The starting design was an 82-residue helical minibinder that lay with its third and fourth helices, and the loop between them, against strands and loops of its target, a DUF7508 domain-containing protein from Nitrososphaerota.

Target sequence: MSEEQQQQWSEWLDFDRAHVDSVPEAAGVYLMHASMKVMRIGGSDNVRKSLYELLADPCASKAKRFHYMLTQSHASVAEQLLQDYKEKHQGKLPACMEK

Starting binder: MSKEEFEEILKEAYEELKEKFKKRSKSEKRKLKLAYEFIKKHGDYELFNPAKIMLNNPIPDEISEYVEDLYDEMKKIIKKRQ

A model of the two together, with the target as the first chain:
Amino acid sequence: MSEEQQQQWSEWLDFDRAHVDSVPEAAGVYLMHASMKVMRIGGSDNVRKSLYELLADPCASKAKRFHYMLTQSHASVAEQLLQDYKEKHQGKLPACMEK
Amino acid sequence: MSKEEFEEILKEAYEELKEKFKKRSKSEKRKLKLAYEFIKKHGDYELFNPAKIMLNNPIPDEISEYVEDLYDEMKKIIKKRQ
């Protein structure tokens, strides 16, 4: 069912407008981080659009790098990523999501 | 990439950074070594994908920037080997 070998996280990209411009206007999930600390995990119908909006977010705009992974199952994949993250991080959410 | 190739690249990155850390404090050198060991234990060698180490592991605050430094150096080494 899941083709995870062929649905891989992108290379890590510097989080700025120029690099967000390279992101496809497609459904997927994204991961934002600084110094190898995850700040936000999310899913979107249009990851480029969401990342543009996050450039102005008070917390997520502080991320230094991001990855994305294209998937039409973005809502369920994002939820699974967050549940897996919590399980592996003592029940904590990423830093920008702890509200 | 293979586990052997991943570990070779990681070791090369570590040796490169050790040289740059030559004049750094004993504590900084220890943190670099701990970061190296963390990646060796938890890194995903099949796909060379730093996203997975962050998602699957709580990285201790004191070594997190050194983990990032090692991945940056590994990326440089991979690029040079092309």

Nothing was measured: all structures and effects on binding were computed predictions.

On the binder's third helix, Met54 rested against target His33, Met36 and Val38, and Leu55 against target Trp9, Leu31 and Ile41. The following loop ran past target His89 and Lys37. The fourth helix covered target Trp12 and Met36, and its Glu68 and Asp72 formed salt bridges with target Arg65. This design was the first baseline, to be replaced only by a better one.

## Design 1: I59K+Y71R

In this binder, I59K+Y71R was predicted to reduce binding sharply. The backbone of binder Ile59 had hydrogen-bonded to target Lys37, and binder Tyr71 had lain against target Trp12 and Met36; the variant could not be placed reliably. New positive charges may have suited the neighborhood of target Lys37 and Arg65 poorly, but neither substitution was isolated.

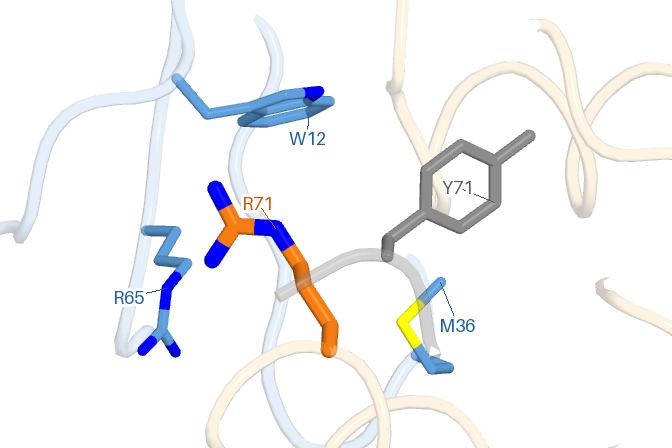
Y71R beside target Trp12, Met36 and Arg65, with the old side chain gray, the new one orange and target residues blue. The close-ups each come from a single predicted structure, whose polar contacts are dashed; only those that persist from model to model count as bonds in the text.

## Design 2: E28D

The expectation from modelling was that E28D left binding essentially unchanged. Neither glutamate nor the shorter aspartate, on the binder's second helix, touched the target consistently. Binder Pro58 lost its contact with target His89 at no evident cost.

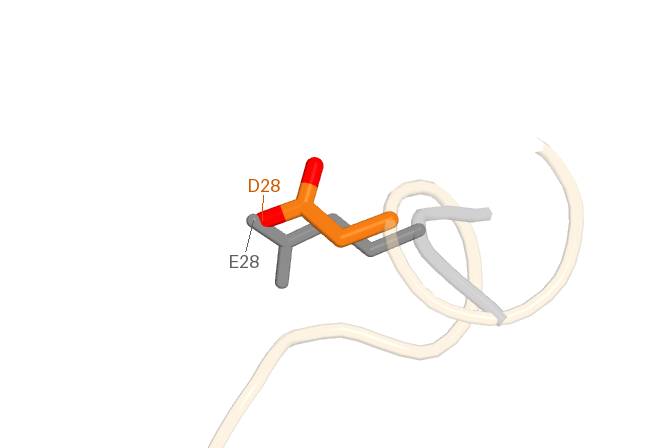
E28D, with no target residue near enough to draw.

## Design 3: L55T+K75W

The complex bearing L55T+K75W was predicted to be looser than the baseline's. Binder Thr55, small and polar, only grazed target Leu31 and Ile41 and no longer reached Trp9. Binder Trp75 lay against target Glu11 instead of Trp12. Hydrogen bonds to target Lys88 and His89 disappeared, although other contacts formed. An underfilled hydrophobic patch was a plausible cause, but the tryptophan may have contributed.

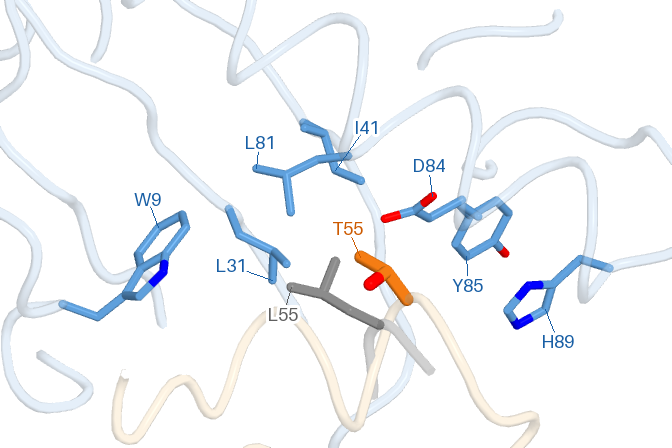
L55T among target residues including Trp9, Leu31, Ile41 and His89.

## Design 4: P58L+V67Y

P58L+V67Y greatly reduced this binder's predicted binding. Binder Pro58 had rested on target His89, and binder Val67 on target Met36; afterward no dependable complex emerged. Removing proline may have loosened the loop, or tyrosine may have crowded the methionine.

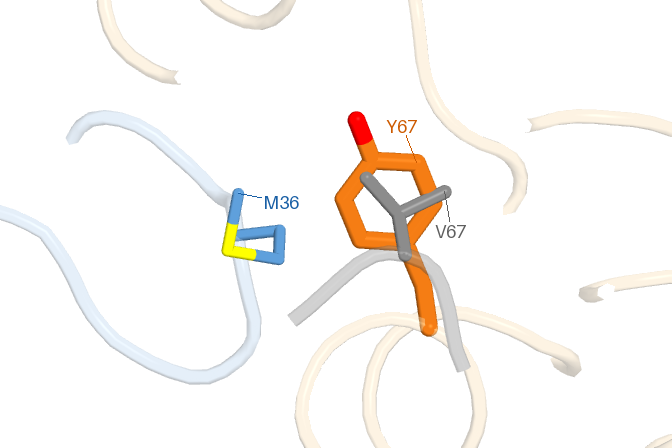
V67Y beside target Met36.

## Design 5: I59Q

I59Q was expected to weaken binding severely, and left the binder without a credible position on the target. Glutamine could in principle have made the same backbone hydrogen bond to target Lys37, so that contact did not explain the loss. Isoleucine's hydrophobic side chain may have helped to seat the loop.

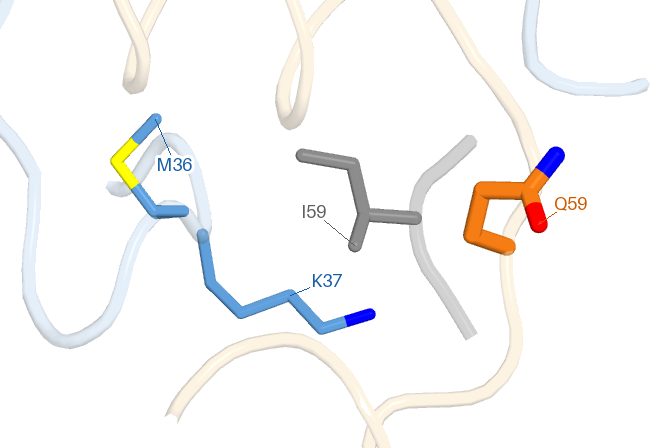
I59Q, superimposed on the earlier design's placement, beside target Met36 and Lys37.

## Design 6: N49F+L55M

With N49F+L55M, the modelled complex was looser than with the baseline. Binder Phe49 kept target Trp9 and added His67, while binder Met55 retained target Leu31 and Ile41, traded Trp9 for Leu81 and Tyr85, and hydrogen-bonded through its backbone to His89. However, binder Ala51 left target Trp9 and His67, and binder Asn56 lost its bond to target Lys88. The new side chains may have gained their contacts by displacing the third helix.

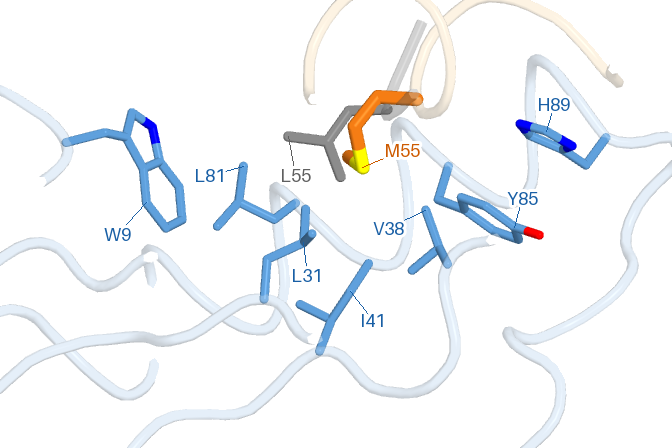
L55M among target residues including Trp9, Leu31, Ile41, Leu81 and Tyr85.

## Design 7: N57D+I59V

In this binder, N57D+I59V caused a large drop in computed binding. The backbones of these loop residues had bonded to target His89 and Lys37, respectively, and the variant found no reliable fit. Both substitutions were modest, an added charge and a slightly shorter side chain, suggesting a sensitive loop without showing which mattered.

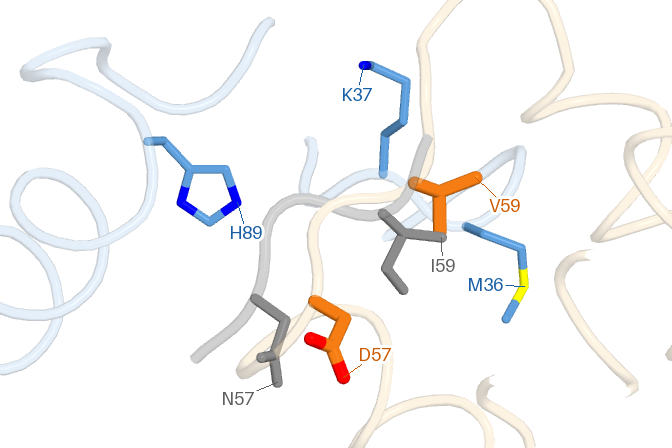
N57D+I59V beside target Met36, Lys37 and His89.

## Design 8: N49V+E68Q

The prediction was that N49V+E68Q left binding about the same. Binder Val49 still met target Trp9. Binder Gln68 stayed against target Ser35 and Met36, but gave up the Ser35 hydrogen bond, the Trp12 contact and the Arg65 salt bridge. Bonds to target Lys37 and Lys88 also lapsed. Binder Asp72 still paired with target Arg65, perhaps making the neighboring charge dispensable.

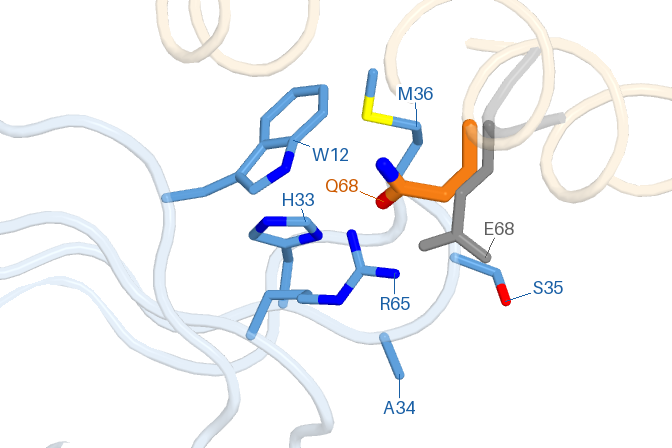
E68Q near target residues including Trp12, Ser35, Met36 and Arg65.

## Design 9: E16L

The complex bearing E16L was predicted to be about as tight as the baseline's. Neither side chain at this first-helix position engaged the target. Elsewhere, binder Glu68 exchanged its contact with target Trp12 for a salt bridge to target Lys64.

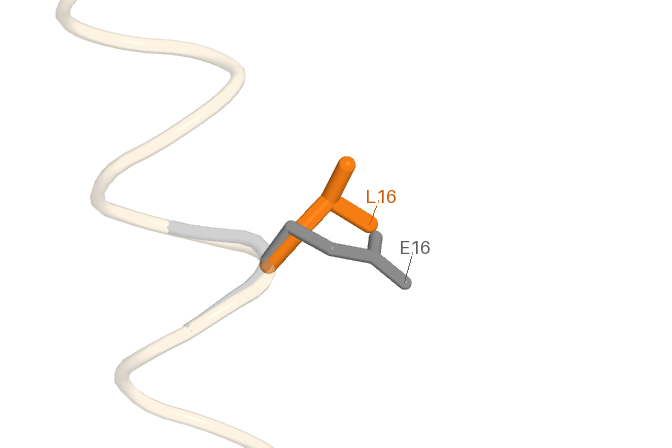
E16L, with the old binder superimposed on the new placement and no target residue close enough to draw.

## Design 10: D69F

D69F did not appreciably alter predicted binding. Although next to binder Glu68 on the fourth helix, this position made no lasting target contact with either side chain, so the aromatic ring apparently had nothing to bury itself against.

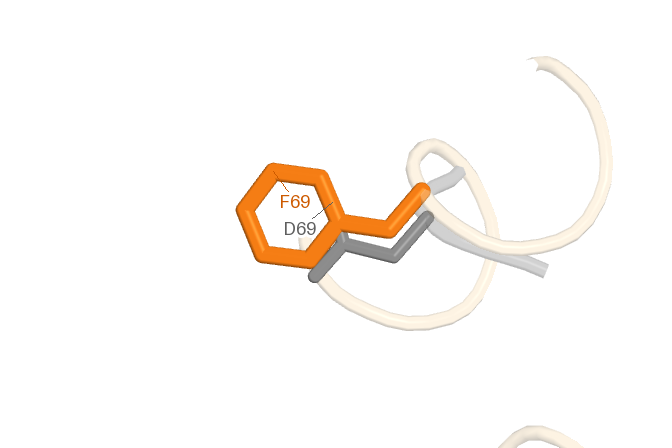
D69F, with no target residue within drawing range.

## Design 11: I77V

I77V was expected to leave binding much as it was. Both isoleucine and valine, late in the fourth helix, stayed clear of the target. Binder Ser64 and Asp72 slipped away from target Lys37 and Trp12, respectively, without apparent penalty.

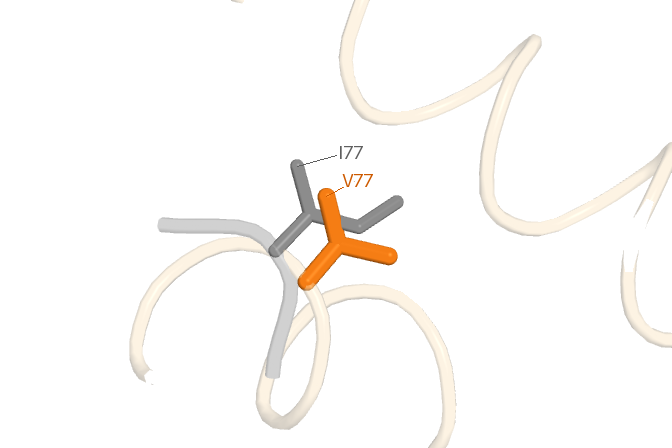
I77V, too far from the target for any of its residues to appear.

## Design 12: M54F

The complex with M54F was computed to be far looser than with the baseline. Binder Met54 had nestled among target His33, Met36 and Val38, its backbone bonded to target His89. With phenylalanine, no trustworthy arrangement emerged. A rigid ring probably could not follow a recess that flexible methionine fitted.

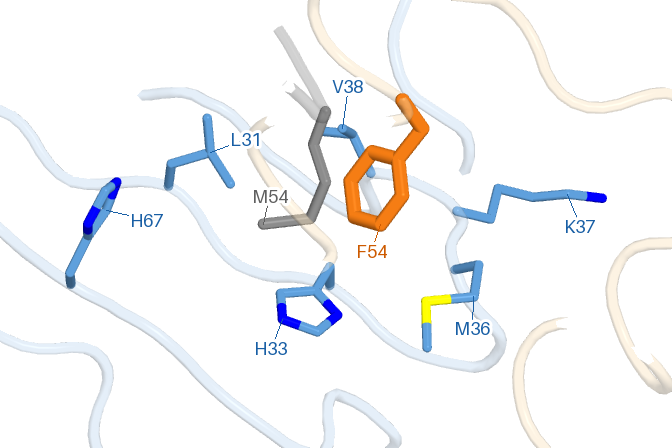
M54F among target residues including His33, Met36 and Val38.

## Design 13: S2T+N49S

In this binder, S2T+N49S was predicted to boost binding, and both substitutions entered the baseline. Binder position 2 had no persistent target contact before or after. Binder Ser49 merely brushed target Trp9, against which asparagine had packed, so the contacts did not explain the gain. Serine may have suited the start of the third helix, but neither substitution was tried alone.

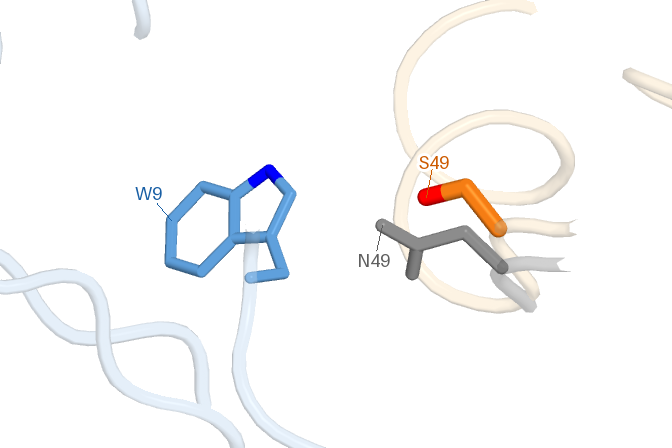
N49S beside target Trp9.

## Design 14: V67A

V67A was expected to weaken binding greatly relative to the new baseline. Valine had pressed against target Met36, which alanine scarcely reached. Binder Asn57, Asp72 and Lys75 also lost interactions with target His89, Trp12 and Glu11, respectively. Together with the tyrosine in design 4, this suggested a site sized for a medium hydrophobic side chain.

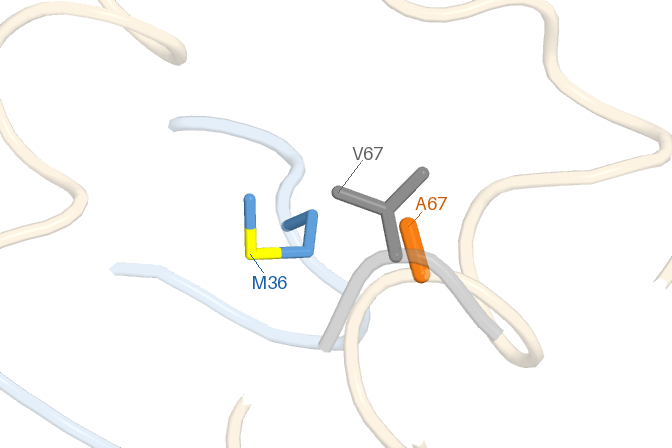
V67A beside target Met36.

## Design 15: I59W

The complex bearing I59W was predicted to be much looser than the baseline's. In that baseline, binder Ile59 lay against target Met36 besides bonding to target Lys37; the variant could not be positioned with confidence. As lysine, glutamine and valine had also accompanied large losses, isoleucine's shape seemed to matter as well as its hydrophobicity.

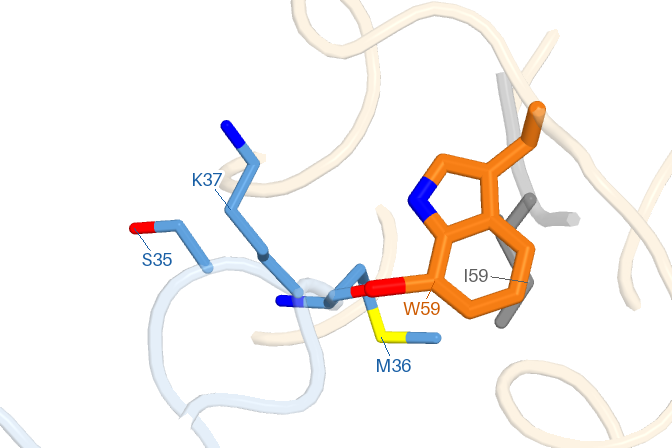
I59W beside target Ser35, Met36 and Lys37.

## Design 16: K75M

K75M made little difference to this binder's computed binding. Methionine preserved the contact with target Trp12 but not the salt bridge to target Glu11 that lysine made in this baseline. Binder Asn56 also lost its bond to target Lys88. A long aliphatic chain against the indole apparently sufficed.

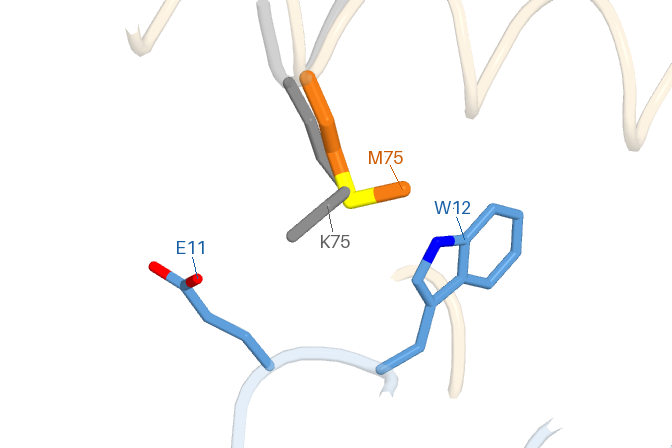
K75M beside target Glu11 and Trp12.

## Design 17: N56W+K75R

The prediction was that N56W+K75R weakened binding. Binder Trp56 only skimmed target Asp84 and Lys88, losing asparagine's hydrogen bond. Binder Arg75 kept target Trp12 but left Glu11 and approached the like charge of target Arg65. Design 16 had tolerated losing those same polar interactions, so repulsion, tryptophan's bulk or the accompanying loss of binder Asn57's bond to target His89 seemed likelier causes.

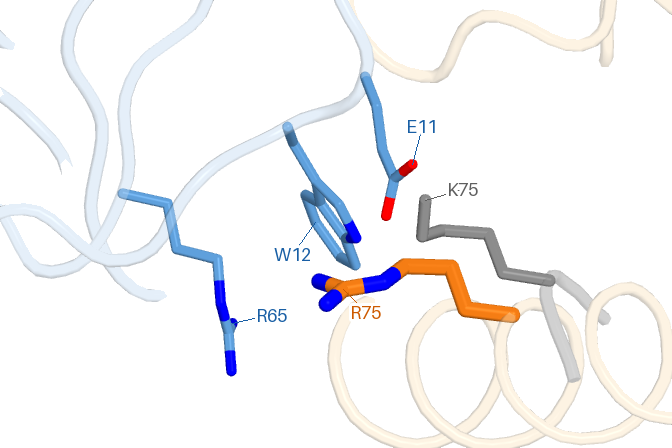
K75R beside target Glu11, Trp12 and Arg65.

## Design 18: I53L

With I53L, the modelled complex was tighter than with the baseline, and the substitution was carried forward. Both isomers made only glancing contact with target Met36, but binder Leu47 now met target Gln8. Leucine favors helices more than β-branched isoleucine does, and may have helped indirectly by settling the third helix and the preceding loop.

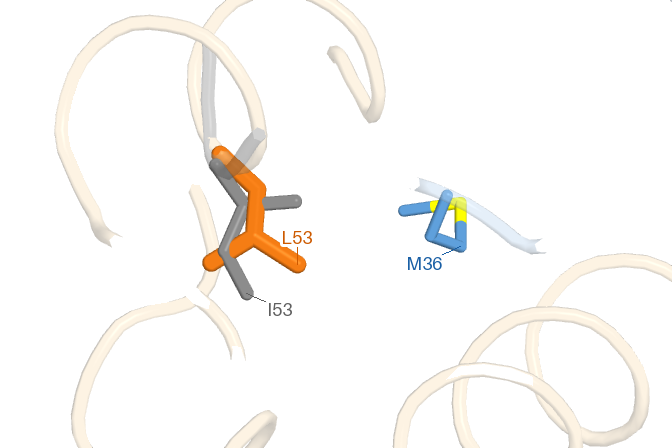
I53L beside target Met36.

## Design 19: A51I+Y71M

In this binder, A51I+Y71M was predicted to reduce binding steeply. Binder Ile51 still touched target Trp9 and His67, and binder Met71 still touched target Trp12 and Met36. Yet binder Leu55 lost target Trp9 and Ile41, and binder Leu47 lost target Gln8. Extra bulk at position 51 may have propped the helix away, although removing the aromatic ring could also have mattered.

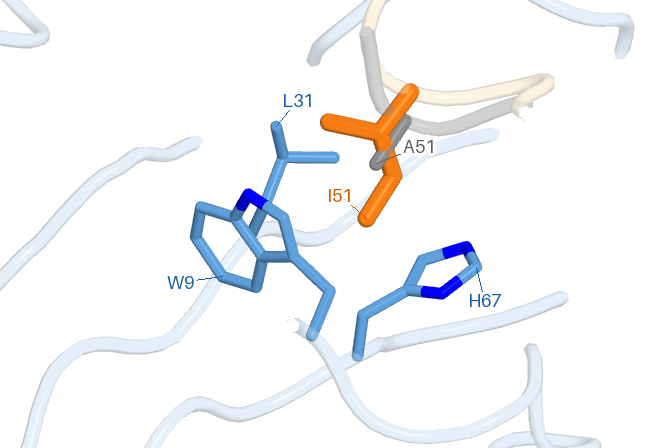
A51I beside target Trp9, Leu31 and His67.

## What the target wanted

The best design was design 18, carrying S2T+N49S+I53L, which was predicted to bind far better than the start, with a confidently modelled interface.

Final binder: MTKEEFEEILKEAYEELKEKFKKRSKSEKRKLKLAYEFIKKHGDYELFSPAKLMLNNPIPDEISEYVEDLYDEMKKIIKKRQ

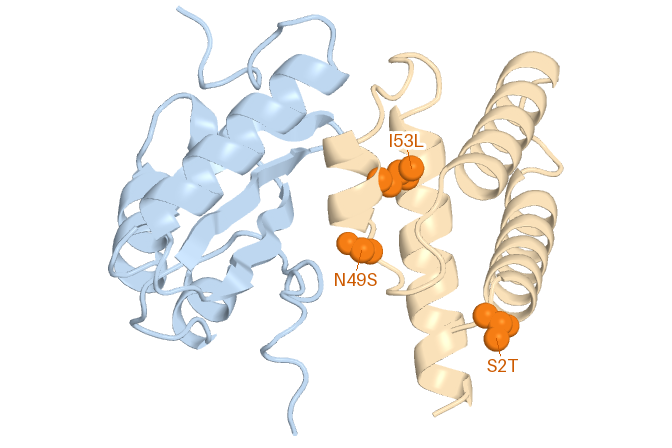
The whole final complex, with the target pale blue, the binder pale orange and side chains differing from the start as orange spheres.

The predictions favored a closely fitted hydrophobic interface. Around target Met36, the binder did best with flexible Met54, Ile59 in the loop and medium-sized Val67. Near target Trp9, it did best with small Ala51 and hydrophobic Leu55, and near target Trp12 with aromatic Tyr71, although these were varied only in paired substitutions. The predicted gains came at the margins, from binder Leu53 and from Ser49 together with Thr2.

Individual salt bridges seemed more negotiable. Binder position 75 accepted lysine or methionine, and position 68 accepted glutamine in a design that kept Asp72 paired with target Arg65. The predictions disfavored a ring at binder position 54, shrinking position 67 and every replacement tried for Ile59. With less certainty, they also disfavored a small polar residue at binder position 55, added bulk at 51, 56 or 67, and positive charge close to target Arg65.